The binder covers a largely helical surface of a response regulator receiver protein from Caballeronia choica, along with part of a strand and nearby loops. It is an antibody Fv with a heavy chain (HC) and a light chain (LC), each numbered sequentially.

Target: MQASTHHRSIHRLWTSRSFAAVRPPLAALIVDDDDALTAALEDVLRSEGLEPRIVHGGADALRVTQFWTPHVVVLDIQMPEFDGFRVAQALRTSPRLSLVPIIAHTSLAEREVVARGKACGMDAYCRKGDSPRVLLRLIRQVAPTDG

Starting design: VH: DVQLQESGPSLVKPSQTLSLTCSVTGDSKGIIIWSWIRKFPGNRLEYMGYVLLGVYTYYNPSLKSRISITRDTSKNQYYLDLNSVTTEDTATYYCANGGFDYWGQGTLVTVSA VL: DIVLTQSPATLSVTPGNSVSLSCRASQSVRSDLHWYQQKSHESPRLLIKAASTLMSGIPSRFSGSGSGTDFTLSINSVETEDFGMYFCQQVRSLPHTFGGGTKLEIK

The predicted pose of the binder on its target:
Amino acid sequence: MQASTHHRSIHRLWTSRSFAAVRPPLAALIVDDDDALTAALEDVLRSEGLEPRIVHGGADALRVTQFWTPHVVVLDIQMPEFDGFRVAQALRTSPRLSLVPIIAHTSLAEREVVARGKACGMDAYCRKGDSPRVLLRLIRQVAPTDG
Amino acid sequence: DVQLQESGPSLVKPSQTLSLTCSVTGDSKGIIIWSWIRKFPGNRLEYMGYVLLGVYTYYNPSLKSRISITRDTSKNQYYLDLNSVTTEDTATYYCANGGFDYWGQGTLVTVSA
Amino acid sequence: DIVLTQSPATLSVTPGNSVSLSCRASQSVRSDLHWYQQKSHESPRLLIKAASTLMSGIPSRFSGSGSGTDFTLSINSVETEDFGMYFCQQVRSLPHTFGGGTKLEIK
């Protein structure tokens, strides 16, 4: 388990649990209604050999996971009607999906979301607006490829 | 194991509401989407819609807002209501989960005067 | 709506031979395509999910391939219990649409 001890954290693990190794290619579900952001994330993640899948809302995230299991979920918090906290709670009710790592990826400051994010079963936090490399590093941390 | 069973009338008159029940038995934990599908004479299948988490719905626009899908968690049942039916609504009706790995046996509903 | 076109409409085969059934989508569904078998007076049975994932309990003579717009269900060495209707379904976009089906019948 890792935690940042430096000044202000822009990314952080919220849990001390162990994460199971995954078999490549790493399947990442990206849940965010921002077209430009998700297009940029898709490009970066694919260039690194990951298989991102973009959905633009919480209902679609839950629908696709009925027949598909991602290795990690990158989850925006502020979405209309079906926010990221509710998506995380719903994923936690499924035995198949309950251990899939969830990274909160949001423009909100960590202090605004950490208490509820942890209560809803989110595993990590990454603030929007930074290099996609920060998010990629966190993805590899929660979905390691070698066991 | 999950088992689904449709029930309801086999004959409905035009302009009435078709009401069907899907009864769920077995371990349905983690199943959060419940769908209705129908099969017309001639083997054409149509996805009708779903209810998600008992409250959020999607309805196929082809049904022109005649459709309602609801869930009663205390009875482990969910329901289809189709208003203002015509003979073109004659079909075999199926309930299924969101992963489509569980289907009911199907119930034929004939709409006829 | 995404239109799925299945071909051929009817396929006559002698048991023991192999067949391939085609499903073509009007636009990309990536890998979000399911295959079903439906025998007379039965409900659809999910054979293949997500283009190529064989469901538990389905014989290994069934396989699925393809992505994007062109998909194939293959049955290696057809057995008598395999005769019936086969449908594809896309689950990429709502409404989830189905193909018109292929009838597999004994030659």

At the start, the HC loops cover a hydrophobic patch made of target Ala59, Leu62, Phe82 and Ala90, and also reach target Gln66. The LC meets target Arg53 and Phe67, and both chains flank target Arg63.

However plausible, the structures and binding effects here are all computed predictions, not measurements. Each variant is made from, and compared with, the best design so far, called the reference.

## Variant 1

HC I32L with LC R92W and H96Y is likely an improvement. HC Ile32 touches only target Leu62, whereas leucine also reaches target Ala90 and Gln66, with a backbone hydrogen bond to the latter. LC Trp92 gives up a backbone hydrogen bond to target Arg63, but replaces a like charge near target Arg53 with aromatic packing. LC Tyr96 keeps the histidine's contact with target Arg63 and adds a hydrogen bond. Any of these could contribute, and all three mutations enter the reference.

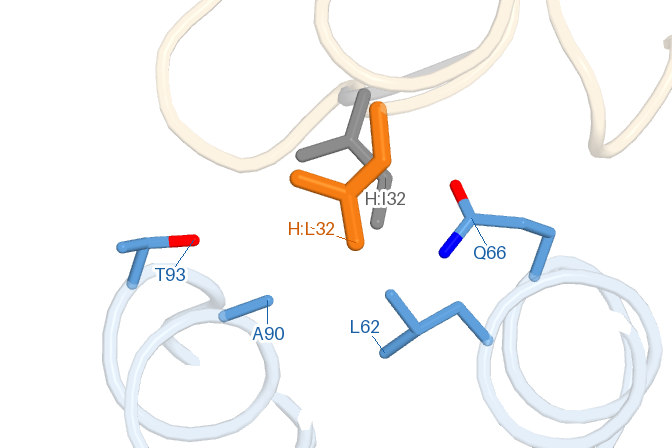
HC I32L beside target Leu62, Gln66, Ala90 and Thr93, with the old side chain gray, the new one orange and target residues blue. Throughout, dashed lines are the polar contacts of just the one model drawn; the text goes by what most predictions agree on, which may be fewer bonds.

## Variant 2

For HC G30S and G99R with LC K49G, the predicted result is a loss of binding. HC position 30 and LC position 49 only graze the target, before and after. HC Arg99 gains packing against target Gln66 and Phe67 and bonds to the Gln66 backbone, but brings a positive charge near target Arg96. HC Leu32 also loses its hold on target Gln66. Repulsion and this disruption may outweigh the additions, and the reference stays.

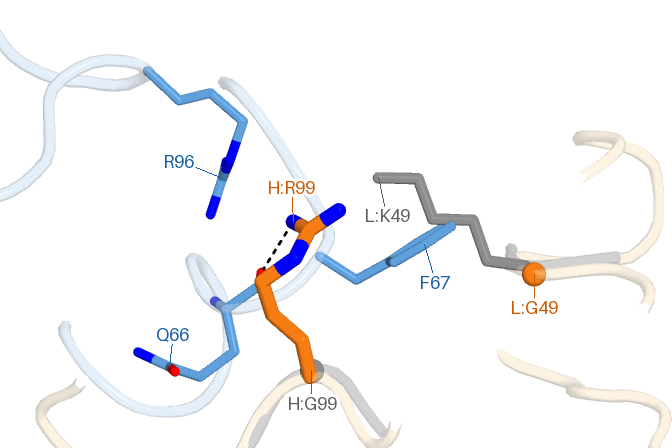
HC G99R and LC K49G with target Gln66, Phe67 and Arg96.

## Variant 3

The variant with HC Y50F, HC G98Y and LC L94F may well bind far less tightly than the reference. HC Tyr50 and LC Leu94 originally lie against target Arg63, while HC Gly98 brushes target Gln66 and Phe67. The variant cannot be placed reliably, so its contacts are unknown. Crowding by the new rings is one possibility, and the mutations are dropped.

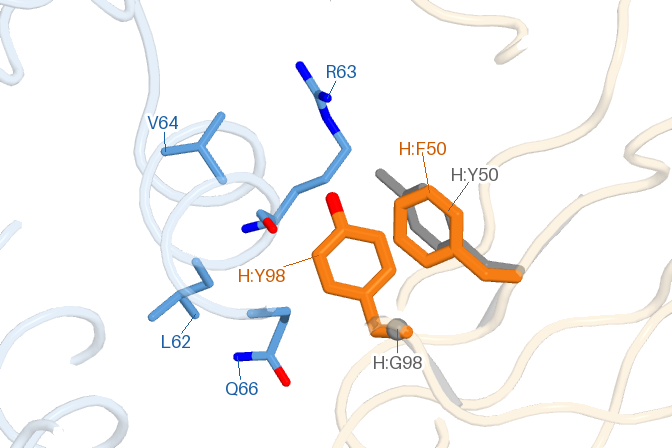
HC G98Y and Y50F laid onto the reference pose, near target Leu62, Arg63, Val64 and Gln66.

## Variant 4

Computed for HC I33V: essentially unaltered binding. The shorter side chain in CDR-H1 keeps its contact with target Gln66 but no longer reaches target Arg63. HC Gly30 gains a backbone hydrogen bond to target Gln66, and HC Leu53 meets target Leu62. Meanwhile, HC Leu52 leaves target Phe82 and LC His34 leaves target Phe67. The changes appear to cancel, and the reference keeps isoleucine.

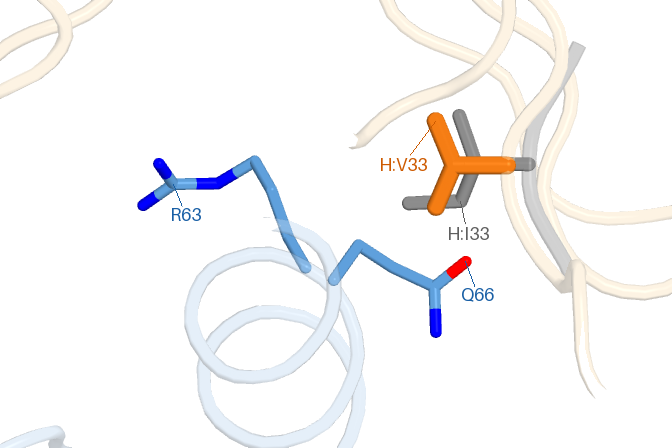
HC I33V with target Arg63 and Gln66.

## Variant 5

The LC H34M and Y96R variant is predicted to associate far less readily than the reference, and is set aside. It replaces a histidine resting against target Phe67 and a tyrosine hydrogen-bonded to target Arg63. No dependable bound structure emerges. An arginine facing target Arg63 could be repelled, though that effect cannot be separated from the methionine's.

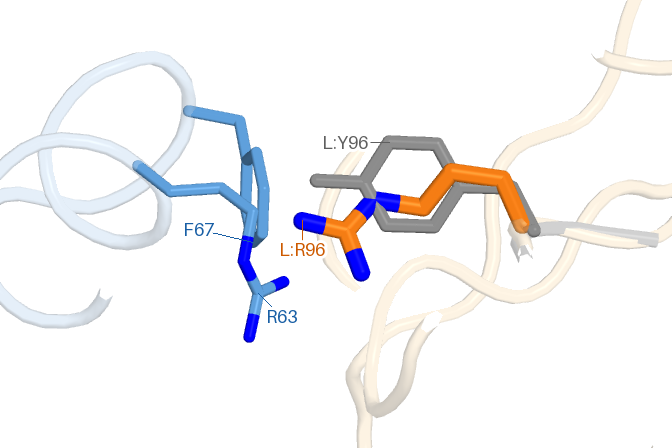
LC Y96R laid onto the reference pose, beside target Arg63 and Phe67.

## Variant 6

With HC G30K, L32Y and Y50Q, the modelled hold on the target loosens sharply. In the reference, which stands, HC Gly30 skims target Gln66, Thr93 and Ser94, HC Leu32 fits among target Leu62, Gln66 and Ala90, and HC Tyr50 leans on target Arg63. Tyrosine may be too large for the leucine's site, but the new arrangement is too uncertain to assign a cause.

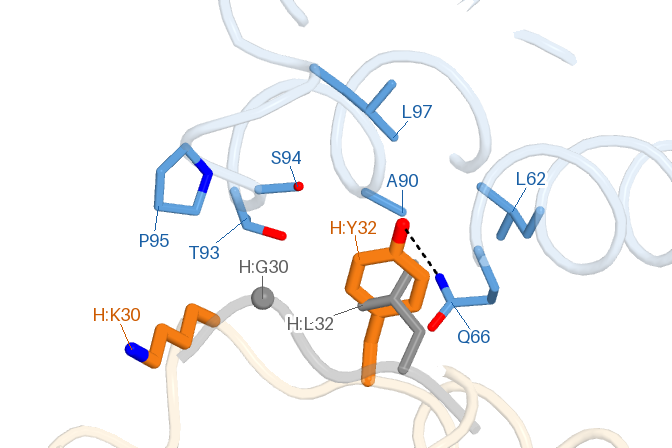
HC L32Y and G30K near target Leu62, Gln66, Ala90, Thr93 and Ser94.

## Variant 7

HC L32I and I33M with LC L94E is likely a setback. LC Glu94 trades packing for a salt bridge with target Arg63, and HC Met33 extends to target Phe67. However, HC Ile32 lacks the leucine's contact with target Ala90 and its backbone hydrogen bond to target Gln66. Packing also shifts around target Leu62, Phe67 and Phe82. The salt bridge may not repay these losses and the cost of burying a charge. The reference stays.

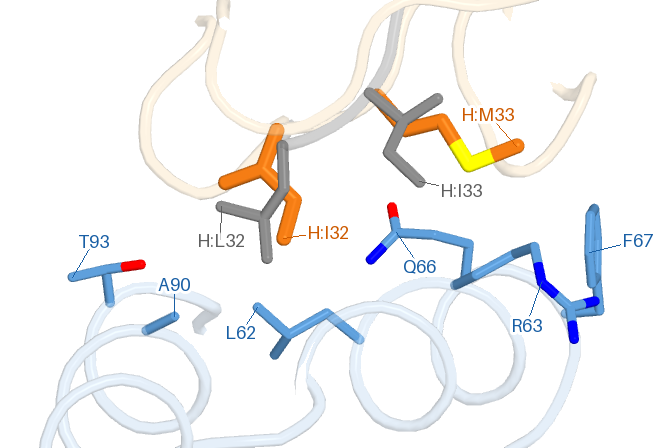
HC L32I and I33M with target Leu62, Arg63, Gln66, Phe67 and Ala90.

## Variant 8

For HC I33L and L52F, the predicted result is a large loss of binding, so neither is kept. In the reference, HC Ile33 contacts target Arg63 and Gln66, and HC Leu52 in CDR-H2 nestles among target Ala59, Leu62 and Phe82. Phenylalanine could overfill that space, or altered branching at HC position 33 could disturb its loop. There is no trustworthy model of the complex to decide between them.

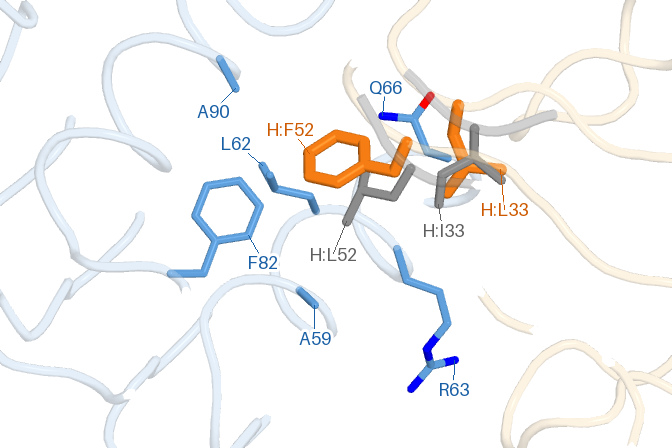
HC L52F and I33L with target Ala59, Leu62, Arg63, Gln66 and Phe82.

## Variant 9

Taken alone, LC K49M may well weaken binding. This framework lysine hardly reaches target Phe67, whereas methionine settles against it, joined by HC Phe100 and LC Tyr96. Yet HC Leu32 loses its packing and backbone hydrogen bond with target Gln66, as in variant 2. This suggests that the hold on target Gln66 is worth more than extra coverage of target Phe67. Lysine stays.

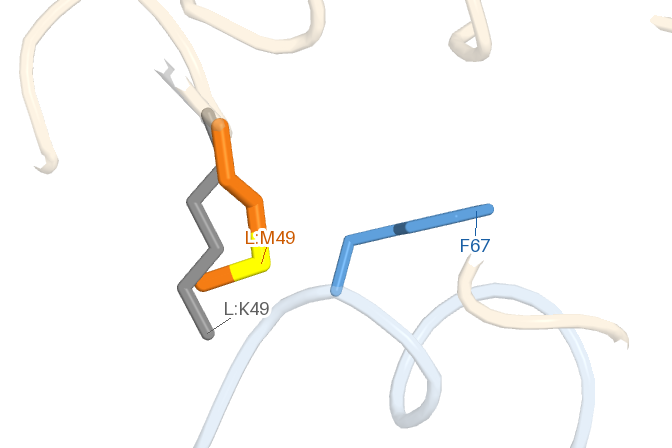
LC K49M beside target Phe67.

## Variant 10

Computed for HC L52P: much weaker binding. The mutation removes the leucine that contacts target Ala59, Leu62 and Phe82, and leaves the binding geometry unresolved. Proline probably fills this hydrophobic site poorly, and its constrained backbone may distort CDR-H2. Leucine is retained.

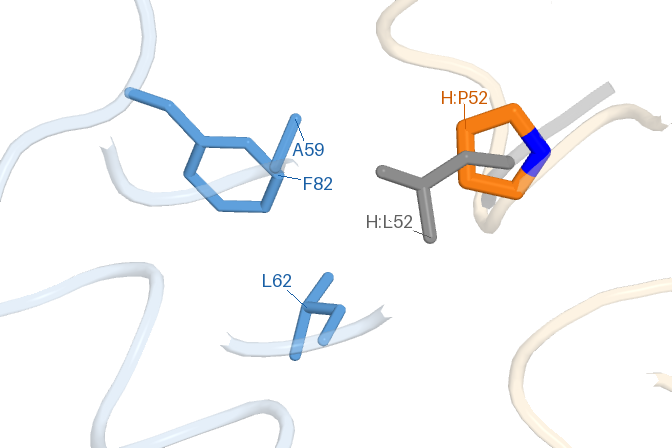
HC L52P with target Ala59, Leu62 and Phe82.

## Variant 11

The HC L32I and LC Y96F variant is expected to associate less readily than the reference. HC Ile32 keeps target Leu62 but loses target Gln66 and Ala90. LC Phe96 still lies against target Arg63, but has no hydroxyl for the hydrogen bond. Either loss could explain the result, and neither mutation is kept.

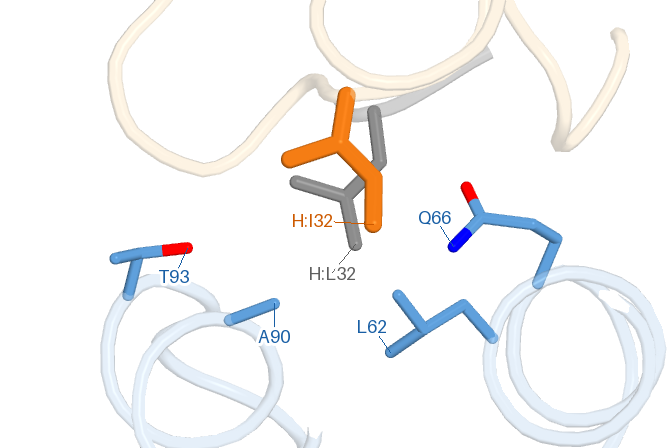
HC L32I with target Leu62, Gln66, Ala90 and Thr93.

## Variant 12

With HC L32I and LC D32N, the predicted hold on the target loosens greatly, and the reference stands. The new contacts cannot be established, but neutral asparagine cannot reproduce the salt bridge between LC Asp32 and target Arg53. Variants 7 and 11 also carry HC L32I and suffer less, which points toward the lost charge without isolating it.

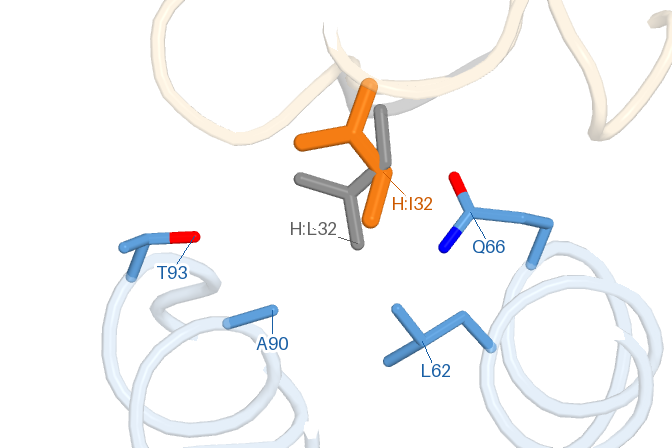
HC L32I laid onto the reference pose, near target Leu62, Gln66, Ala90 and Thr93.

## Variant 13

HC K29R with I33V is likely an improvement, and becomes the reference. HC Arg29, like the lysine, only brushes target Thr93 and Pro95. The other contacts shift as in variant 4, except that HC Leu52 stays against target Phe82. Since HC I33V alone is about neutral, the arginine probably supplies the gain, by itself or together with valine, though its contacts do not show how.

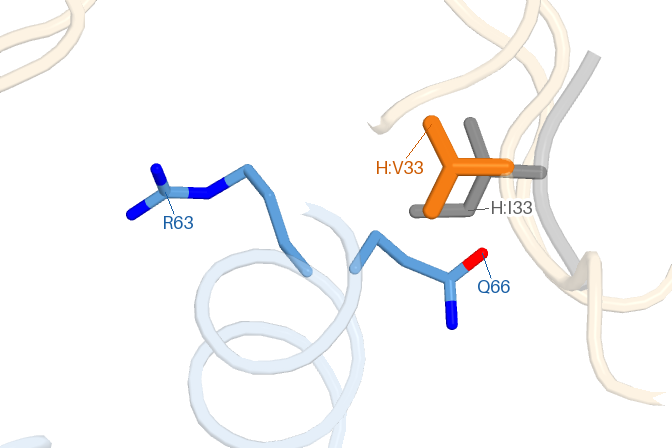
HC I33V beside target Arg63 and Gln66.

## Variant 14

For HC S28T, the predicted result is a gain in binding, and the mutation is kept. Neither serine nor threonine makes lasting contact with the target, so contacts do not explain the gain. The branched threonine might help shape CDR-H1.

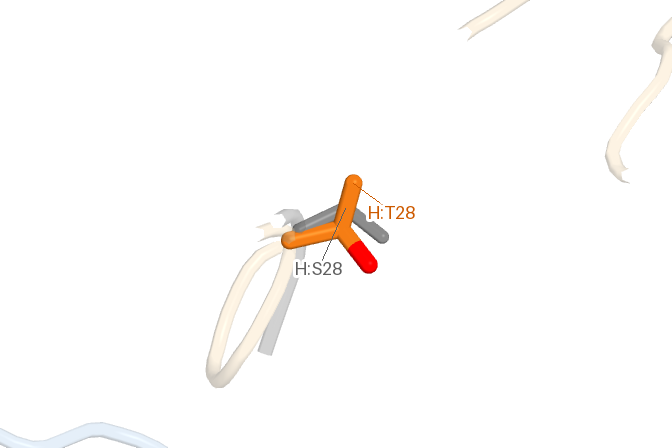
HC S28T, with no target residue close enough to draw.

## Final design

Variant 14 is the best overall, with a confidently modelled interface and far better predicted binding than the start. It carries HC S28T, K29R, I32L and I33V, and LC R92W and H96Y.

Final sequence: VH: DVQLQESGPSLVKPSQTLSLTCSVTGDTRGILVWSWIRKFPGNRLEYMGYVLLGVYTYYNPSLKSRISITRDTSKNQYYLDLNSVTTEDTATYYCANGGFDYWGQGTLVTVSA VL: DIVLTQSPATLSVTPGNSVSLSCRASQSVRSDLHWYQQKSHESPRLLIKAASTLMSGIPSRFSGSGSGTDFTLSINSVETEDFGMYFCQQVWSLPYTFGGGTKLEIK

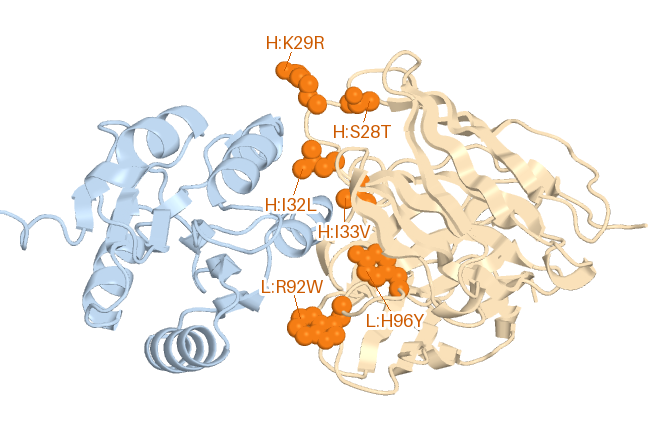
The final complex, with the target pale blue, the binder pale orange and side chains that differ from the start as orange spheres.

## What the predictions favor

On the target's hydrophobic patch, the predictions favor leucine at HC positions 32 and 52, with HC Leu53 and Tyr56 covering target Phe82 and the tyrosine bonding to target Arg86. Target Gln66 appears central, taking backbone hydrogen bonds from HC Gly30, Leu32 and Val33 in the final model. Valine or isoleucine suits HC position 33. At the rim, HC Thr28 and Arg29 are favored, the latter resting on target Pro95.

Target Arg53 appears to prefer an acidic partner at LC position 32. Target Arg63 is best served by packing from HC Tyr50 and LC Leu94 and a hydrogen bond from LC Tyr96, while LC Val91 covers target Phe67.

The predictions disfavor proline at HC position 52, and extra contact with target Phe67 at the expense of target Gln66. Less certainly, since the evidence comes from combined mutations, they also disfavor aromatic rings at HC positions 32 and 52 and positive charges facing the target's arginines.